Mutating a nanobody against an HNH endonuclease motif protein

A binder that covers a mixed surface has to bury the greasy patches while replacing the hydrogen bonds that polar groups once made with water. The site on this target, an HNH endonuclease signature motif containing protein from Actinomycetes, posed that problem: a helix set tryptophans among acids and glutamines, beside loops bearing proline, serine and methionine. All structures and changes in binding described here were computed, and none was measured.

Target sequence: MEFAPPQGHGRALVRVRRGQRQFREHLLAEQGQVCAFSGPAPERVLEAGHLYSYAQLGTHLRHGGLMLRRDIHRLFDDGMLSVSPSRLSVDVAPELARYPQYGRLHGQELHLRLRSEQVDWLAQHWQEHRATPM

Starting nanobody: EVQLVESGGGLVQAGGSLRLSCAASGFTFSIIMMTWYRQAPGKEREWVAAIFRSGGIRYADSVKGRFTISRDNSKNTVYLQMNSLKPEDTAVYYCNVLSATPSGEAYSYWGQGTQVTVSS

Modelled complex:
């Protein structure tokens, strides 16, 4: 199930924003005021983070996101914070680990039980950002 | 030795169809997902479609409804059926496998690519 996709040039921005609000509301209702990586946080600092490239997919998938603290969301999008597809735990890039507030997250369980769709998207996120080419 | 071999590319008229294959061999560890990417000249590599160990399937918006990914486990092969092809689908198509190691790390393997050219 997916939220309403954008349509037409002149209306695409408005529909994108409406779909983003619905995406956030769904994630917040399902996951609560909790950053998936760092734990409880005030709603005003939490964002609905896509687990995939929205630009490439063109839609807001119902199970395609996590509630994330704003700084963690940026670090996730950059690949500096990720989820190990084999251990299903937080994985902190070495260059980020030197900052204690992020380094302590390494190896920790996420603050929610992942749906299979989320596990799949997290594996793709790992492929895009962290996997070592062989 | 791990090998990924893409085939099935070629020249086709707009509106036509092609079926790409990616034969995987030599994997001794768990395959987490198999993915098709494409790259047009002068552009960044673009994610196209993925099939996950779970059986989940996802498509990029630009190909949804026209492309179908599938897997034949008996042949260790993933396919990309491409219908209603457009000139903007012209690219080298790459197969990728994400596979877990015994240490629990996941590594990415790439094929050499197969050219798809869609003429108008």
């Amino acid at each position: 199930m997916e939220f309403a996709p954008p349509q037409g040039h002149g209306r695409a921005l408005v529909r994108v924003r409406r779909g983003q609000r619905q995406f956030r509301e769904h994630l917040l209702a399902e996951q609560g005021q909790v950053c998936a990586f760092s734990g409880p946080a005030p709603e005003r600092v939490l964002e609905a983070g896509h687990l995939y490239s929205y630009a490439q997919l063109g839609t807001h998938l119902r199970h395609g996101g996590l509630m994330l603290r704003r700084d963690i969301h940026r670090l996730f999008d950059d690949g500096m914070l990720s989820v190990s597809p084999s251990r299903l735990s937080v994985d902190v890039a070495p260059e980020l680990a030197r900052y204690p507030q992020y380094g302590r997250l390494h190896g920790q369980e996420l603050h929610l039980r992942l749906r299979s769709e989320q596990v799949d998207w997290l594996a793709q996120h790992w492929q895009e950002h962290r996997a070592t080419p062989m | 030795e791990v090998q990924l071999v893409e085939s099935g590319g070629g020249l086709v008229q707009a509106g036509g169809s092609l079926r790409l294959s990616c034969a995987a061999s030599g994997f001794t560890f768990s395959i987490i997902m198999m993915t098709w990417y494409r790259q047009a000249p002068g552009k960044e590599r673009e994610w196209v479609a993925a099939i996950f160990r779970s059986g989940g399937i996802r498509y990029a918006d630009s190909v949804k409804g026209r492309f179908t990914i599938s897997r034949d486990n008996s042949k260790n092969t993933v396919y990309l059926q491409m219908n209603s092809l457009k000139p903007e689908d012209t690219a080298v198509y790459y197969c990728n496998v994400l596979s877990a190691t015994p240490s629990g790390e996941a590594y990415s393997y790439w094929g050499q690519g197969t050219q798809v050219t869609v003429s108008s």

Numbering runs sequentially along each chain, without an antibody scheme. At the start, the nanobody's three variable loops, CDR1 to CDR3, and its framework all met the target helix running from S116 to E128. CDR3 also reached the target loops around P85 and M134. Each round mutated the baseline, meaning the best nanobody so far.

The first round combined M33F in CDR1 with A50L in CDR2 and was predicted to be neutral. The phenylalanine lay against target A123, Q124 and Q127, as the methionine had, while the leucine only grazed target W121 and Q124. The extra nonpolar bulk found little new to cover, and the baseline stayed.

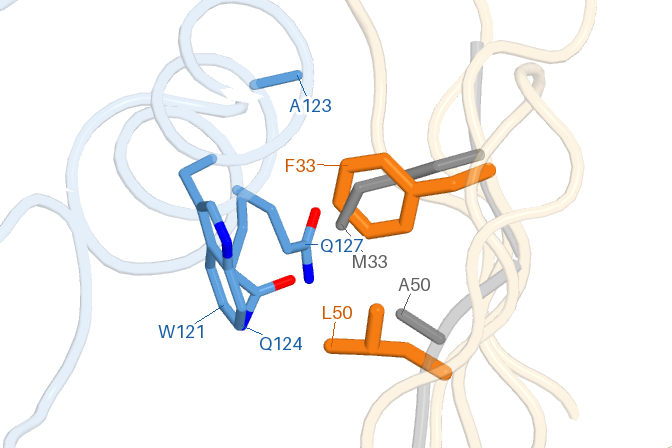
M33F and A50L near target W121, A123, Q124 and Q127, with old side chains gray, new ones orange and target residues blue. Each close-up shows one of several predicted models, with close polar atoms joined by dashes; the text goes by what most predictions agree on, which may be fewer bonds.

With S108N in CDR3, predicted affinity fell. The serine had hydrogen-bonded to target Q127, while its backbone paired with target T132 and M134. The asparagine kept that pairing, bonded to the backbone of Q127 and touched target A131. These contacts do not explain the decline, though a larger polar group may cost more to strip of water. The serine was retained.

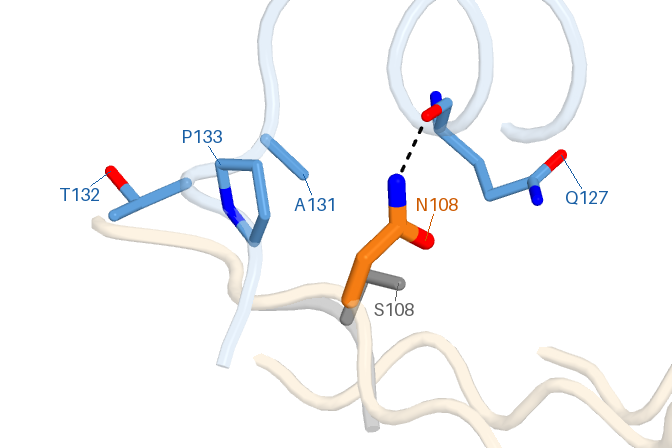
S108N beside target Q127, A131, T132 and P133.

Next door, Y107F left predicted binding about the same. The tyrosine had rested against target T132 and M134, whereas the phenylalanine, lacking the hydroxyl, made no lasting contact. Those contacts apparently contributed little, and the baseline was unchanged.

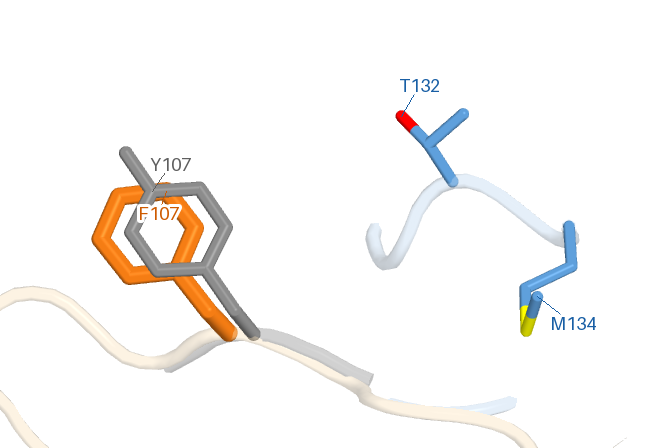
Y107F with target T132 and M134.

G56N in CDR2 and A100T in CDR3 together gave a better predicted binder. The glycine had only brushed target D120, but the asparagine hydrogen-bonded to it, as suits an amide facing a carboxylate. The threonine came lightly against target S86, where alanine had made no steady contact. Framework Y94 and W110 took over from Y107 against target M134. The new hydrogen bond was a plausible cause, although neither mutation was tested alone. Both entered the baseline.

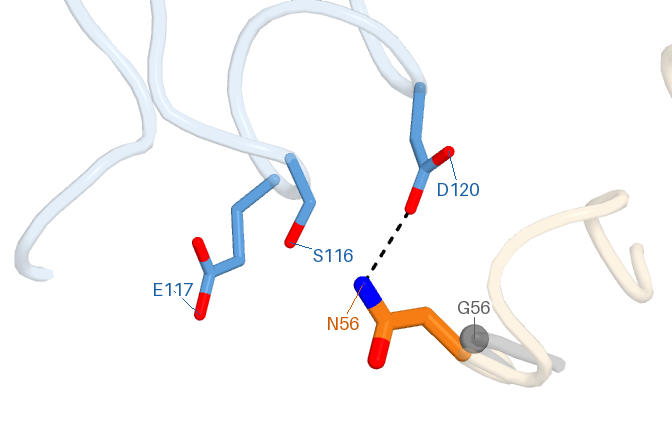
G56N near target S116, E117 and D120.

The fifth round made F52W, S54Q and Y59R in CDR2 and N96P in CDR3, and predicted affinity fell sharply. In the baseline, F52 leaned on target D120 and S54 hydrogen-bonded to it, while Y59 and N96 skimmed target L57 and Q127, respectively. The variant could not be placed reliably. Crowding around D120 or a proline-distorted backbone could have been responsible, and the set was dropped.

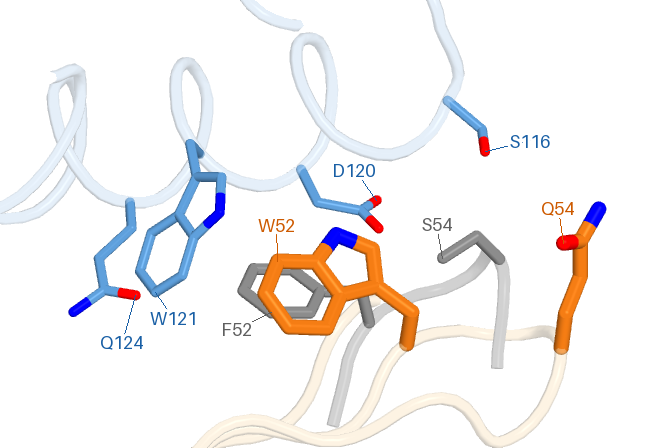
F52W and S54Q, laid onto the earlier design's pose, with target S116, D120, W121 and Q124.

L98Y, alone in CDR3, was predicted to be strongly deleterious. The leucine had nestled against target A123 and W126, a nonpolar patch suited to a branched hydrocarbon. With tyrosine, no convincing binding arrangement emerged, suggesting that a long, rigid ring did not fit there. Leucine stayed.

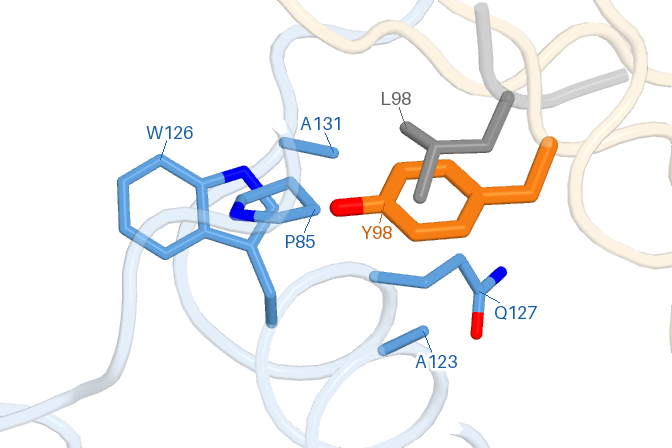
L98Y among target P85, A123, W126, Q127 and A131.

A variant carrying M33F, N56S, E105P and S108Y was a far poorer predicted binder, and its position on the target was uncertain. It replaced three polar anchors: N56 bonded to target D120, E105 formed a salt bridge with target R87, and S108 bonded to target Q127. Since M33F had been tolerated earlier alongside A50L, suspicion fell on the other three, but none was isolated. All were discarded.

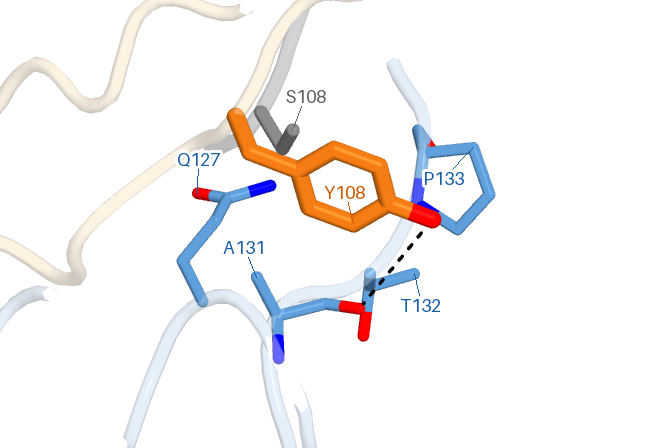
S108Y beside target Q127, A131, T132 and P133.

Pairing Y59W with N96Y also lowered predicted affinity steeply. The original residues made only glancing contact with target L57 and Q127, respectively, yet the variant had no dependable docked structure. A light contact need not mean spare room, and the larger rings may have crowded their neighbors. The baseline held.

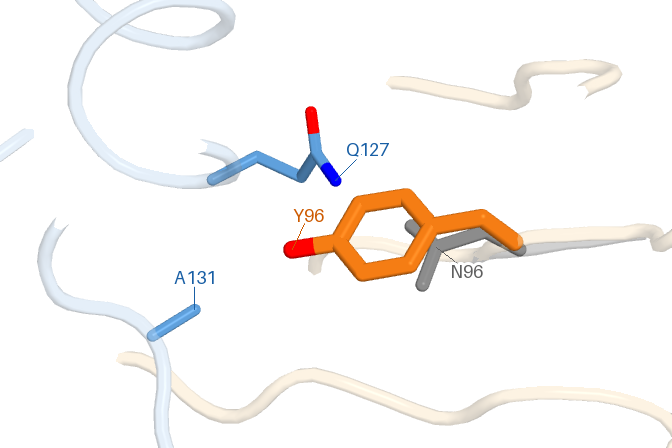
N96Y near target Q127 and A131.

The CDR3 mutation A106P was predicted to bind more tightly. The alanine had touched target P85 and W126, and the proline kept both while adding target S86. Nearby, the backbone of nanobody S103 gained a hydrogen bond to target R87. Proline offers a compact nonpolar ring and restricts the backbone, so it may have both filled the space and steadied the loop. It was carried forward.

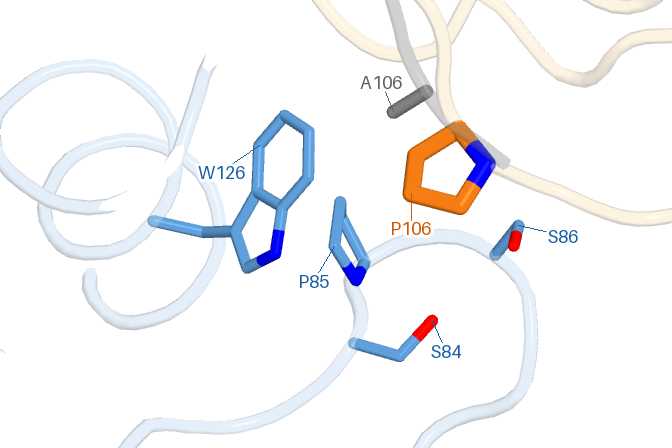
A106P against target S84, P85, S86 and W126.

Round ten brought S30G and M34T in CDR1, R58N in CDR2 and S99R in CDR3, and predicted affinity rose. Like the arginine before it, N58 lay against target W121, but its shorter amide also hydrogen-bonded to target Q124. Nanobody positions 30 and 34 stayed clear of the target, and R99 newly grazed target S86. Nanobody T100 gained a hydrogen bond to S86, while S103 and G104 lost their backbone bonds to that loop. The credit could not be divided, and all four mutations joined the baseline.

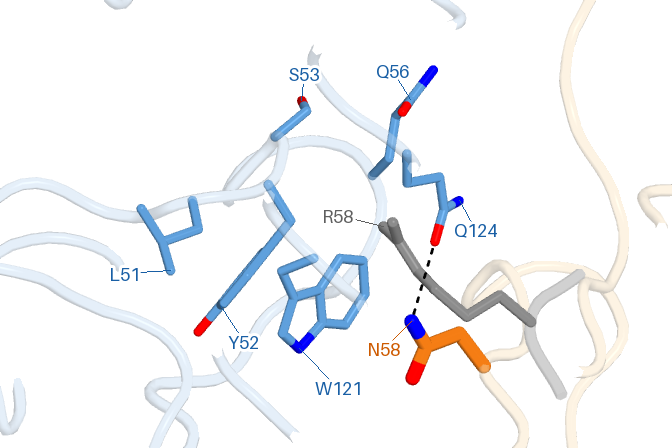
R58N with target residues including Y52, Q56, W121 and Q124.

L98F with E105D was predicted to bind much more weakly and was set aside. The phenylalanine kept the leucine's contacts with target P85, A123 and W126 and added Q127, but nanobody I32 lost touch with P85. The aspartate, one carbon shorter than glutamate, no longer formed the salt bridge with target R87. Either mutation could have been costly, although the earlier L98Y result suggested that a ring fitted poorly here.

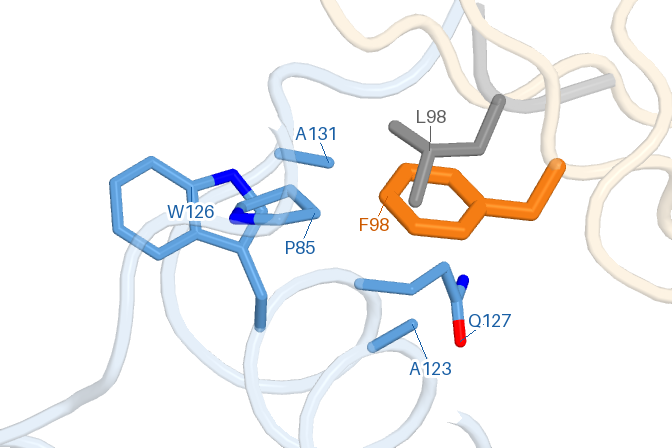
L98F among target P85, A123, W126, Q127 and A131.

After I32L in CDR1 and Y59D in CDR2, predicted affinity dropped heavily. The isoleucine's contact with target P85 disappeared, as did the tyrosine's faint one with target L57. The whole nanobody shifted, and its T100 lost the bond to target S86. Altered branching or the new charge may have unseated it, and neither was kept.

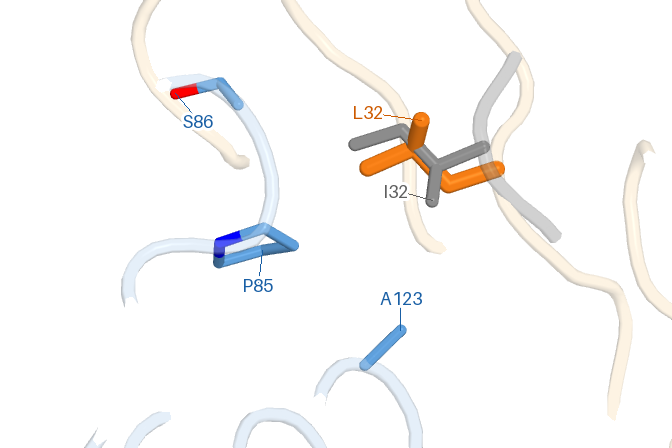
I32L near target P85, S86 and A123.

The combination of F29D in CDR1, N56I, E105T and P106A proved strongly deleterious in the prediction. The isoleucine touched target E117 but could not replace the asparagine's hydrogen bonds to target S116 and D120. The threonine gave up the salt bridge with target R87, and the alanine held only target P85, losing S86 and W126. Nanobody position 29 made no steady contact either way, though a charge there might have disturbed the fold. The baseline stood.

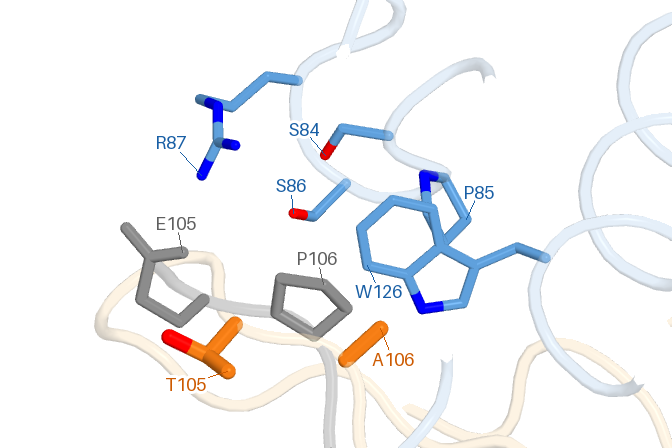
P106A and E105T beside target S84, P85, S86, R87 and W126.

F52V together with P106H made a much poorer predicted binder, with no trustworthy model of the complex. Valine removed the ring resting on target D120, while histidine put a larger, polar group where proline had fitted against target P85, S86 and W126. Either could account for the result, and both were rejected.

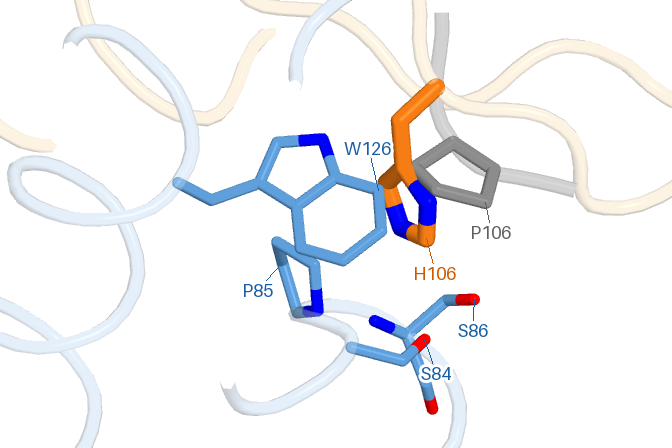
P106H with target S84, P85, S86 and W126.

On its own, F52Y was predicted to be neutral. The tyrosine rested on target D120 as the phenylalanine had, and nanobody T35 and Y37 gained hydrogen bonds to target Q124 without a clear benefit. The position evidently tolerated an added hydroxyl, but phenylalanine remained.

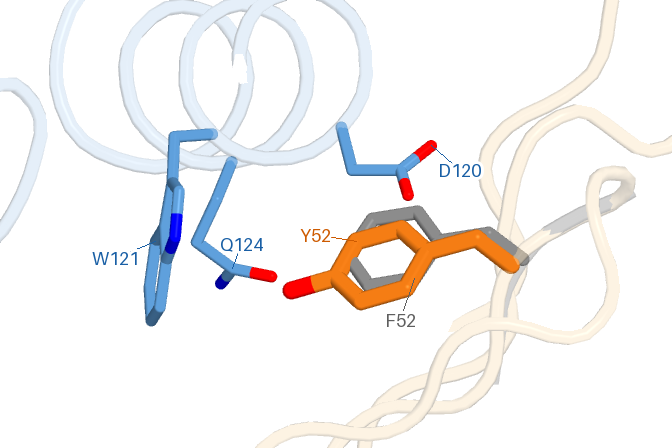
F52Y near target D120, W121 and Q124.

When F52L, S54T, Y59W and L98E were combined, predicted affinity fell a long way, and no reliable pose was found. The first two altered the residues meeting target D120, and the third enlarged one near target L57. Glutamate put a charge where leucine had covered target P85, A123 and W126, a likely penalty though not an isolated one. Nothing was carried forward.

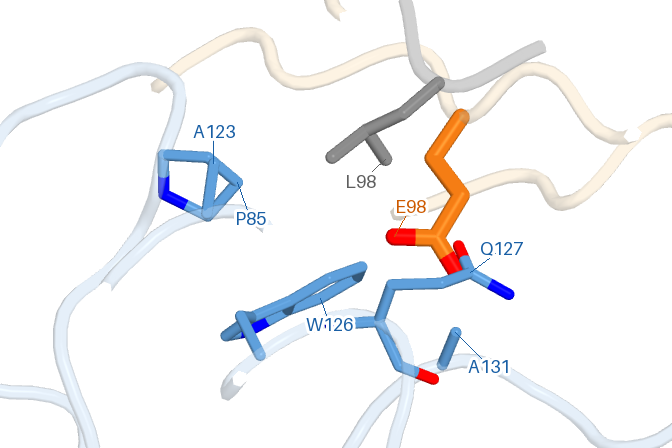
L98E, laid onto the earlier design's pose, with target P85, A123, W126, Q127 and A131.

F52H with G104W in CDR3 was predicted to bind far more weakly and could not be docked with confidence. Histidine offered target D120 a smaller, more polar ring, while tryptophan replaced a glycine that had skirted target S86 and R87. Added bulk or lost loop flexibility may have mattered, and the baseline was kept.

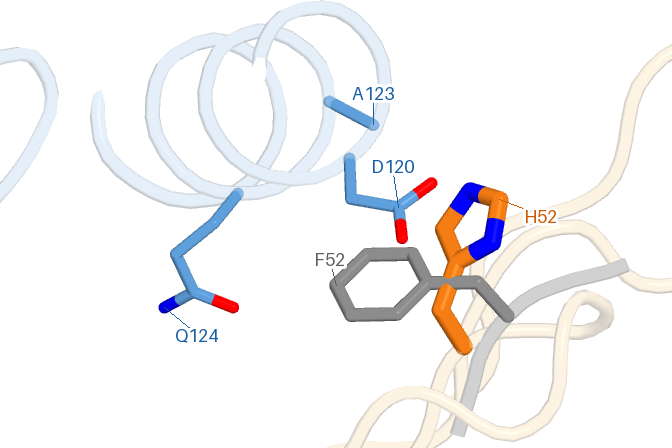
F52H near target D120, A123 and Q124.

The best design was therefore the one from round ten, carrying S30G, M34T, G56N, R58N, S99R, A100T and A106P. It was a far better predicted binder than the starting nanobody, with a confidently modelled interface.

Final nanobody: EVQLVESGGGLVQAGGSLRLSCAASGFTFGIIMTTWYRQAPGKEREWVAAIFRSGNINYADSVKGRFTISRDNSKNTVYLQMNSLKPEDTAVYYCNVLRTTPSGEPYSYWGQGTQVTVSS

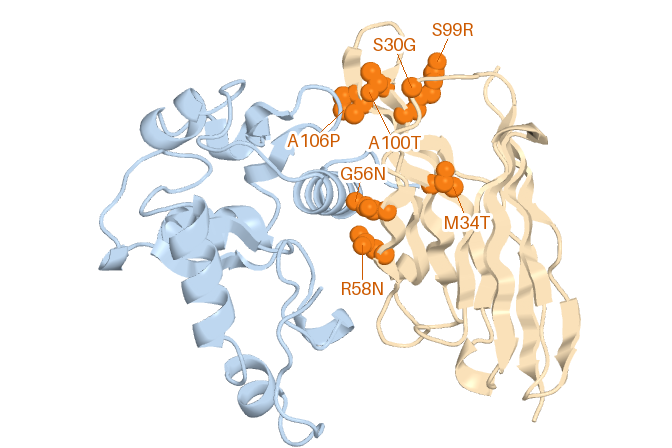
The whole final complex, with the target pale blue, the nanobody pale orange and side chains that differ from the start as orange spheres.

For this target, the predictions favored compact nonpolar side chains against its P85, A123 and W126 patch. Leucine at nanobody position 98 and proline at 106 had the clearest support, coming from single mutations, and I32 sat alongside them. On the target helix, the favored design placed small polar groups opposite polar partners: S54 and N56 at target D120, N58 at target Q124, and S108 at target Q127. Phenylalanine or tyrosine served at nanobody position 52. Nanobody T100 and E105 engaged target S86 and R87, while framework W47 covered target L57 and W121, and Y94 and W110 met target M134.

The predictions argued against an aromatic ring at nanobody position 98 and a larger residue at 108. Replacing N56, Y59, N96 or E105, or putting anything but tyrosine in place of F52, also fared badly, though only in combinations that left the individual costs uncertain.